# Reshaping an antibody Fv against a Microviridae nonstructural protein

The antibody covered a mixed charged and hydrophobic surface on a nonstructural protein from an unclassified Microviridae virus, spanning several strands, a polar loop and acidic helical residues. Every structure and binding effect described here was computed, not measured.

Target: MAQLLMAYQMRDVRNDVTFDPFFCFSDGEAKRRIRTLLACPQGSNAFCSHPTEFELYRVGSYDRCKVGFDSCVPVSLGVLSDL

Starting Fv: VH: QVQLVQSGAEVAKPGTSVKLSCKASGYTSTHFRTQWVKQRPGQGLEWIGTIYSSDRVLGYAQKFQGKATLTADKSSKTVYMHLSSLASEDSAVYYCARYEVHSGQLELYWGQGTSVTVSS VL: DIVMTQSHLSMSTSLGDPVSITCKASQDIDNYLAWYQQKPGQSPRRLIYSASNRAIGVPDRFTGSGAGTDFTFTISSVQAEDLAVYYCQQTYSYPRTFGGGTKLEIK

Here is the predicted structure of the unmutated complex.
Amino acid sequence: MAQLLMAYQMRDVRNDVTFDPFFCFSDGEAKRRIRTLLACPQGSNAFCSHPTEFELYRVGSYDRCKVGFDSCVPVSLGVLSDL
Amino acid sequence: QVQLVQSGAEVAKPGTSVKLSCKASGYTSTHFRTQWVKQRPGQGLEWIGTIYSSDRVLGYAQKFQGKATLTADKSSKTVYMHLSSLASEDSAVYYCARYEVHSGQLELYWGQGTSVTVSS
Amino acid sequence: DIVMTQSHLSMSTSLGDPVSITCKASQDIDNYLAWYQQKPGQSPRRLIYSASNRAIGVPDRFTGSGAGTDFTFTISSVQAEDLAVYYCQQTYSYPRTFGGGTKLEIK
């Protein structure tokens, strides 16, 4: 069975700027990775400092058994501070 | 196309309270942020506060602390603003505005406004 | 709170002429600034975000520029439908404060 990686992007809602995608096997894994990022010392990165100003989206999938990437209509997973 | 429909005009006596609503129709995300803005007759725009759909207030303007209370109902895609201890200076049009993704970009959609008149 | 100042309450212009409206922030807000248009009896409409990006469907004659504390909104060739009050709003931090507004008039 092919195993899909899902693609995720964060967005700064103040200026509508998106960041480079990252890949996880599930939304749960992606949220856990963000929670770890937010546990960093205050001021160590913009996400820790302003977690209400960024939102997470699922934007596509990558089949590790194929060459290619399948984009999707972005699905909001919510503001970082709620993850 | 997102449309925001706000509740109808309110006429209230001083010292009472009112609760305004702002509901989205059409395709919308279950994760949304909504700002509320006050405009007195012939005056400029005042930011009141912003609430996220999880019922999390992201901030209030200092002058509206204790005056305005924002709440959200994620399942009905509706946000509310409760105005307490009404006084003549609370007579204004109140707008809600919601960020939604449209063609990959965050767009800001506005409700039609709700007129609140406080009279003795 | 970050104070947003629009130094002119009103500005007069002729149809077809350019006009520029200014907005000054009380502190450095990088490029986190939006411009709004409000026509009489209507809700506001966001025209510009991030100081210089046009919102979807906003005509090319509307432009924004600036960063830090000094921002400018320009209409390259004013049309009749552009008669409105224009507001800036900083989106750098909460509270998201507005400028006082500038009314555009035809003389």

Numbering runs sequentially along each chain. Each step was compared with the incumbent, the best design so far.

## Step 1

Light-chain Y32M and Y49D replaced a tyrosine that hydrogen-bonded to target R14 and lay against R14 and N15, and another resting on target D16. The predicted interaction suffered badly. No reliable pose emerged, but an aspartate beside D16 would plausibly be repelled.

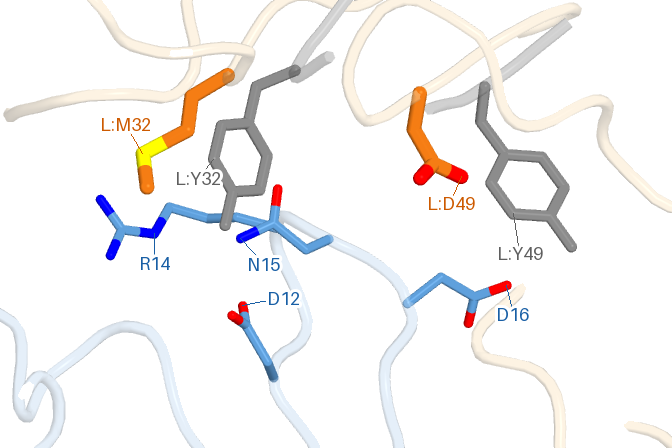
Light-chain Y32M and Y49D with target D12, R14, N15 and D16; old side chains are gray, new ones orange and target residues blue. Throughout, dashed lines are the polar contacts of just the one model drawn; the description keeps to bonds found in a majority of the models.

## Step 2

Heavy-chain R33N, Y52L and R56K came together. R33 had bound target V13, T52 and E55; Y52 had covered target G78, V79 and D82; R56 had salt-bridged D82. Modelled binding shifted very unfavorably. The pose was unresolved, though asparagine could not have preserved the E55 salt bridge.

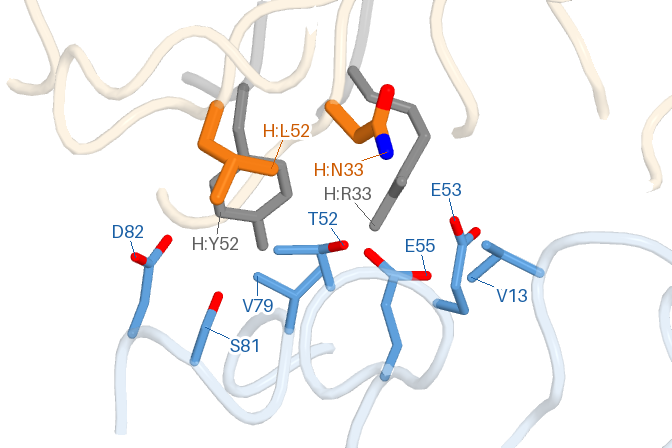
Heavy-chain Y52L and R33N near target V13, E55 and V79.

## Step 3

Light-chain Y32L and Y92D altered two partners of target R14, the latter bonded through its own backbone. Predicted binding stayed about level. Leucine kept the packing without the hydrogen bond, while aspartate added a salt bridge to R14, perhaps an even trade.

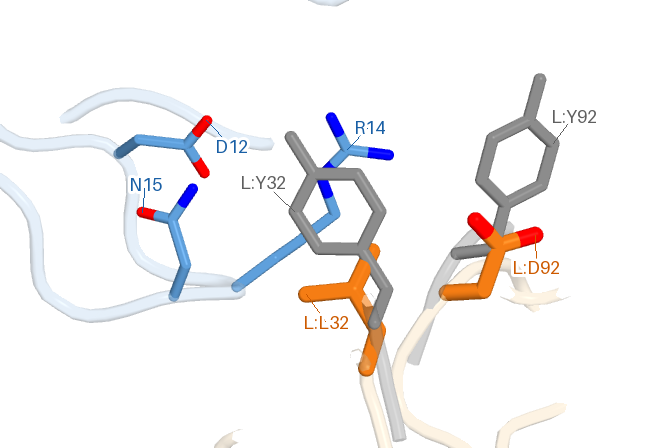
Light-chain Y32L and Y92D with target D12, R14 and N15.

## Step 4

Light-chain T91F and Y94Q changed residues that only grazed target R14 and E53, respectively. The model made this variant less sticky toward the target. It had no dependable pose, and such faint original contacts did not explain the loss.

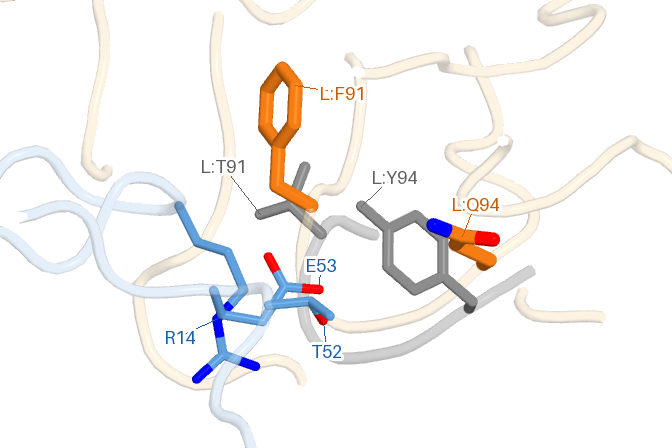
Light-chain T91F and Y94Q with target R14, T52 and E53.

## Step 5

Heavy-chain L106E replaced a leucine nestled against target R11, V13 and D16, while light-chain Y32K replaced the ring on target R14. Expected affinity fell sharply, with no convincing pose. Both changes may have brought like charges together: glutamate near D16, lysine near R14.

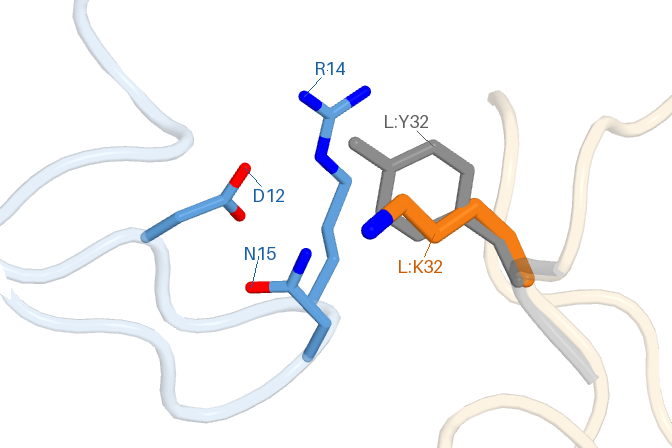
Light-chain Y32K, laid onto the earlier design's pose, with target D12, R14 and N15.

## Step 6

Heavy-chain L106R and light-chain Y32F revisited those contacts with target R11, V13, D16 and the R14 loop. The computed interaction was essentially unaffected. Arginine retained the packing and salt-bridged target D16 and E55, while phenylalanine packed without a hydrogen bond. The cost of stripping water from charges may have offset the bridges.

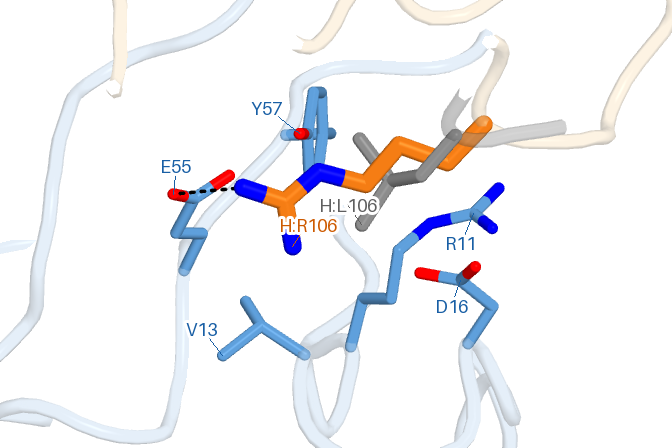
Heavy-chain L106R with target R11, V13, D16, E55 and Y57.

## Step 7

Heavy-chain R56K and L106W were combined with light-chain S50D. The old residues had respectively salt-bridged target D82, packed around target V13, and hydrogen-bonded to the target N15 backbone. Predicted binding shifted far downward. Without a trustworthy pose, tryptophan's bulk, aspartate near target D16 and lysine's shorter reach all remained suspects.

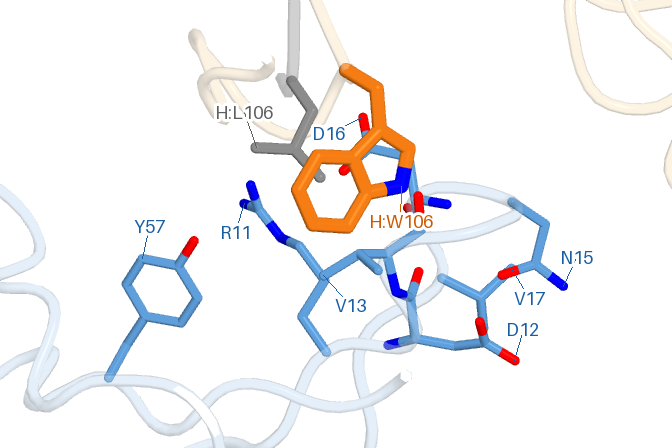
Heavy-chain L106W, laid onto the earlier design's pose, near target R11, V13, D16 and Y57.

## Step 8

Heavy-chain Y99F and light-chain Y32F each removed a hydroxyl; Y99 had no steady target contact, whereas Y32 hydrogen-bonded to target R14. They had no appreciable effect on modelled binding. Light-chain F32 still lay against target R14 and N15, suggesting that packing mattered more than the hydroxyl.

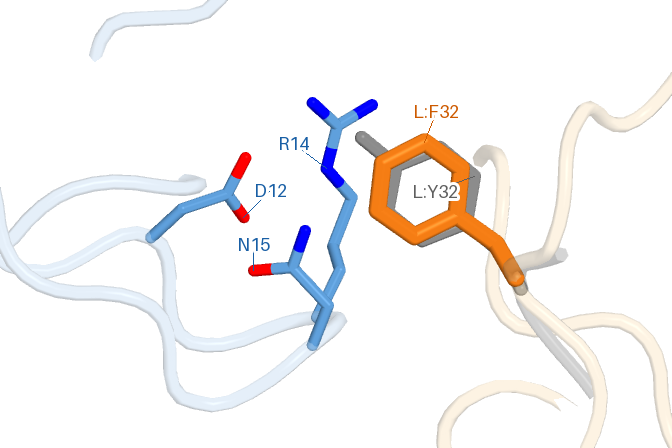
Light-chain Y32F with target D12, R14 and N15.

## Step 9

Heavy-chain L106F changed the leucine on target R11, V13 and D16, and light-chain T91K a threonine brushing target R14. The variant was predicted to be stickier and became the incumbent.

Phenylalanine packed against target R11 and Y57, while lysine made only glancing contacts. Light-chain R46 gained a salt bridge to target D16, though heavy-chain G104 lost its backbone bond to R11. A flat ring may suit those arginine and tyrosine neighbors, but neither change was tested alone.

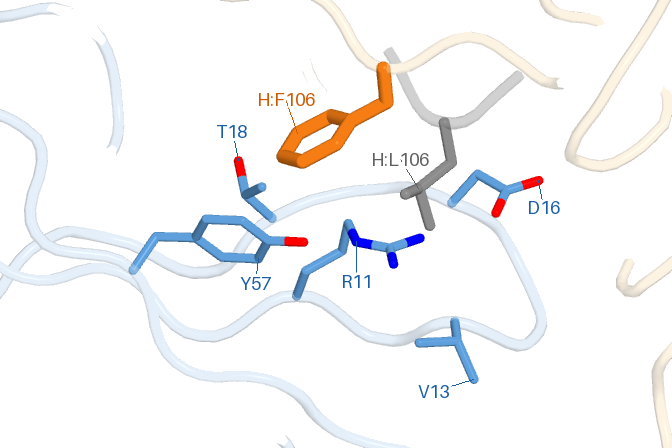
Heavy-chain L106F with target R11, V13, D16, T18 and Y57.

## Step 10

Heavy-chain R33Y and light-chain K91W and R96Y put aromatics in place of salt bridges to target E55 and E53 and a lysine skimming target V13 and R14. Expected affinity dropped steeply. No firm pose was found; leaving both glutamates without their arginines was a likely cause.

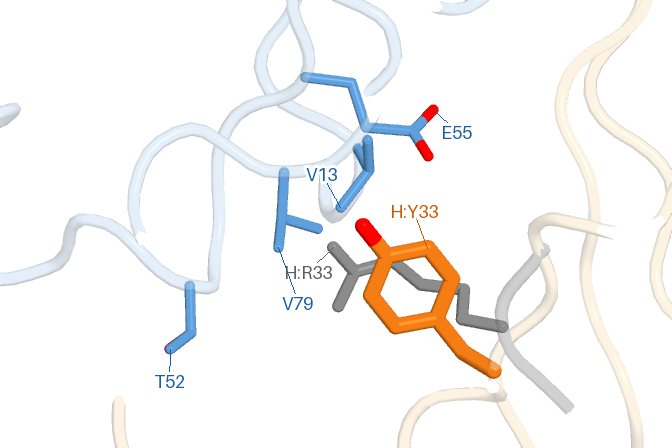
Heavy-chain R33Y with target V13, T52, E55 and V79.

## Step 11

Light-chain Y32R and Y49W replaced the rings lying on target R14 and N15, and on target D16. The predicted interaction suffered heavily, and the pose was uncertain. Arginine might have repelled R14, or tryptophan crowded the loop.

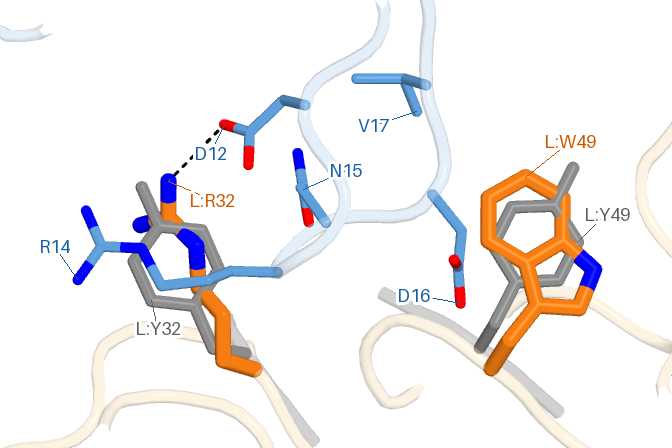
Light-chain Y32R and Y49W near target R14, N15 and D16.

## Step 12

Heavy-chain Y52L removed a ring that covered target G78 and V79 and hydrogen-bonded to the V79 backbone; heavy-chain Y99N changed a residue without steady target contact. Computed binding shifted favorably, and both were carried forward.

Leucine retained only the V79 packing, and asparagine just reached target R11, so the contacts did not explain the gain. Y52L's presence here suggested that step 2's loss owed more to the arginine changes.

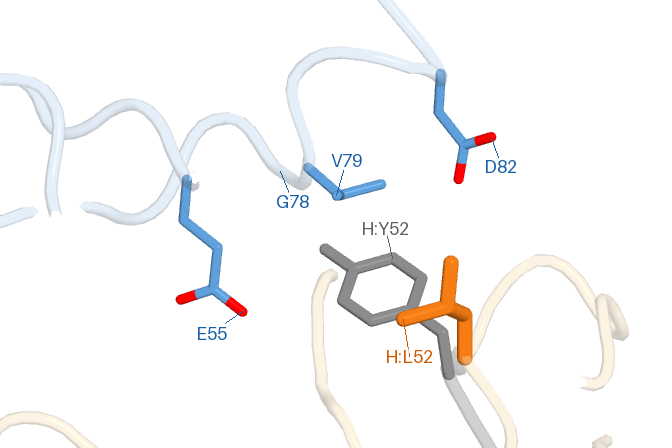
Heavy-chain Y52L with target E55, G78, V79 and D82.

## Step 13

Heavy-chain L52H and G104L changed the leucine on target V79 and a glycine skirting target P74. They impaired predicted binding. Histidine kept V79, leucine packed on P74, and light-chain Y32 gained a hydrogen bond to target D12. However, heavy-chain S54 lost its bond to target D82, heavy-chain L58 left target T52, and light-chain S50 stopped packing on target N15, suggesting a slightly reseated binder.

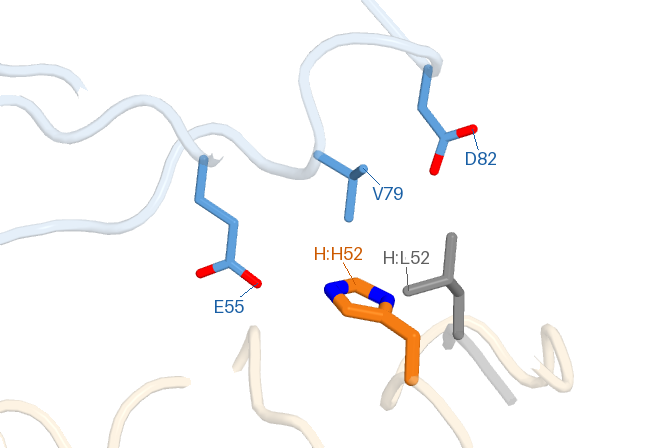
Heavy-chain L52H with target E55, V79 and D82.

## Step 14

Heavy-chain S103G and E107R, at positions without steady target contact, accompanied light-chain S50G, which removed a serine bonded to the target N15 backbone. In the model this made the binder stickier, giving a new incumbent.

None of the new residues engaged the target firmly. Instead, light-chain N31 and Y32 gained hydrogen bonds to target N15 and D12, and heavy-chain V101 packed on target R11, while heavy-chain L52 and F106 left target V79 and Y57. The glycines may have let the loops settle differently.

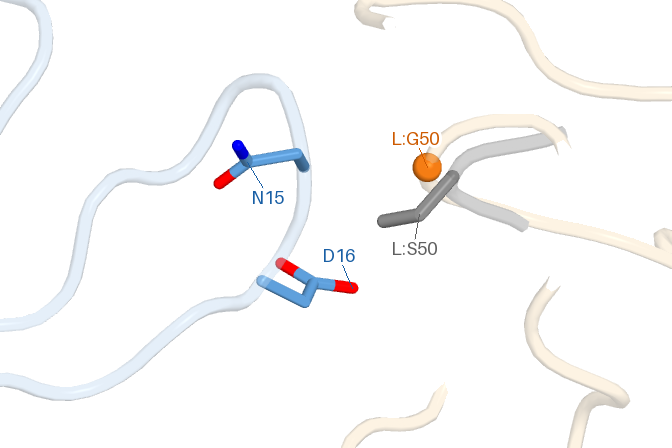
Light-chain S50G with target N15 and D16.

## Step 15

Heavy-chain V101R and F106K replaced residues flanking target R11, and light-chain Y94K one grazing target E53. Expected affinity was much lower. Heavy-chain R101 salt-bridged target D16 and light-chain K94 bridged E53, but light-chain R46 lost D16. Both new heavy-chain charges sat close to R11, and repulsion probably outweighed the gains.

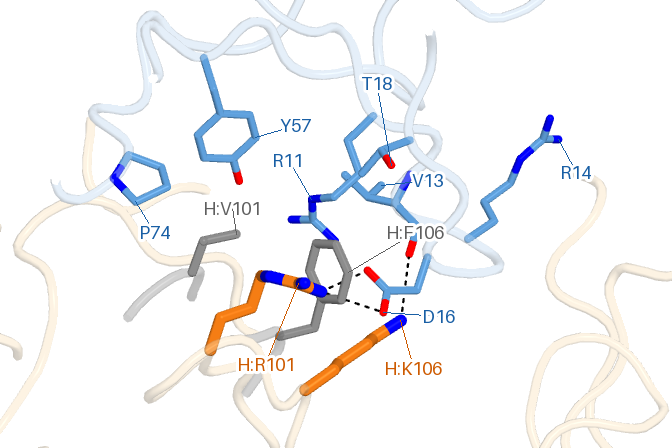
Heavy-chain F106K and V101R near target R11, D16, T18 and Y57.

## Step 16

Heavy-chain L58I changed the leucine on target T52, and light-chain G50S restored the serine where glycine barely met target N15. The modelled interaction suffered. Isoleucine kept T52, serine regained N15, and light-chain Y94 engaged target E53, but the three contacts gained in step 14 vanished. That reversal hinted that glycine permitted the better fit, although L58I could have contributed.

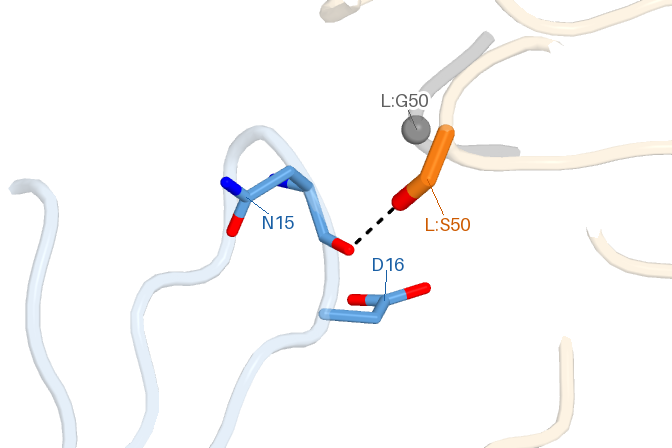
Light-chain G50S with target N15 and D16.

## What this target wants

The step 14 design was best overall, carrying heavy-chain Y52L, Y99N, S103G, L106F and E107R with light-chain S50G and T91K. Its predicted binding was far better than the start's, with moderate confidence in the interface.

Final Fv: VH: QVQLVQSGAEVAKPGTSVKLSCKASGYTSTHFRTQWVKQRPGQGLEWIGTILSSDRVLGYAQKFQGKATLTADKSSKTVYMHLSSLASEDSAVYYCARNEVHGGQFRLYWGQGTSVTVSS VL: DIVMTQSHLSMSTSLGDPVSITCKASQDIDNYLAWYQQKPGQSPRRLIYGASNRAIGVPDRFTGSGAGTDFTFTISSVQAEDLAVYYCQQKYSYPRTFGGGTKLEIK

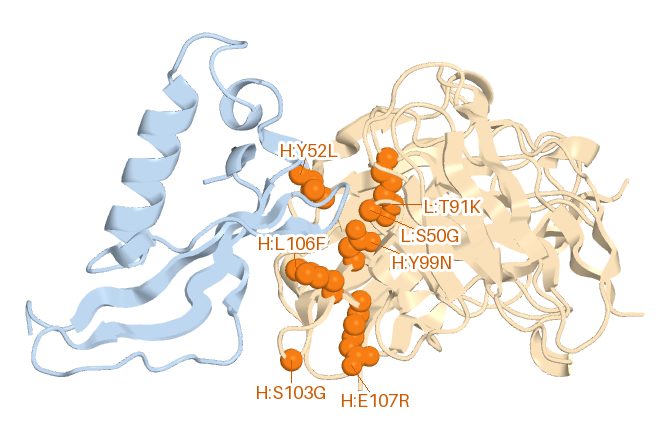
The final complex, with the target pale blue, the binder pale orange and side chains differing from the start as orange spheres.

The predictions favored arginines facing the target's acids: heavy-chain R33 at E55, heavy-chain R56 at D82, light-chain R96 at E53 and light-chain R46 at D16. Heavy-chain H31 covered target S76 to G78, S54 hydrogen-bonded to target D82, and L58 packed on target T52.

Around target R11, they favored uncharged packing from heavy-chain V101 and F106, although arginine at 106 was tolerated earlier. The target's R14 loop suited light-chain Y32, where phenylalanine or leucine also served, alongside light-chain N31, Y49, K91 and a small residue at 50.

They disfavored combinations that removed the salt-bridging arginines, put acids near target D16, crowded target R11 with positive charge, or placed lysine or arginine at light-chain 32. Extra salt bridges did not by themselves ensure a gain, and because changes always came in groups, these single-residue preferences remained inferences.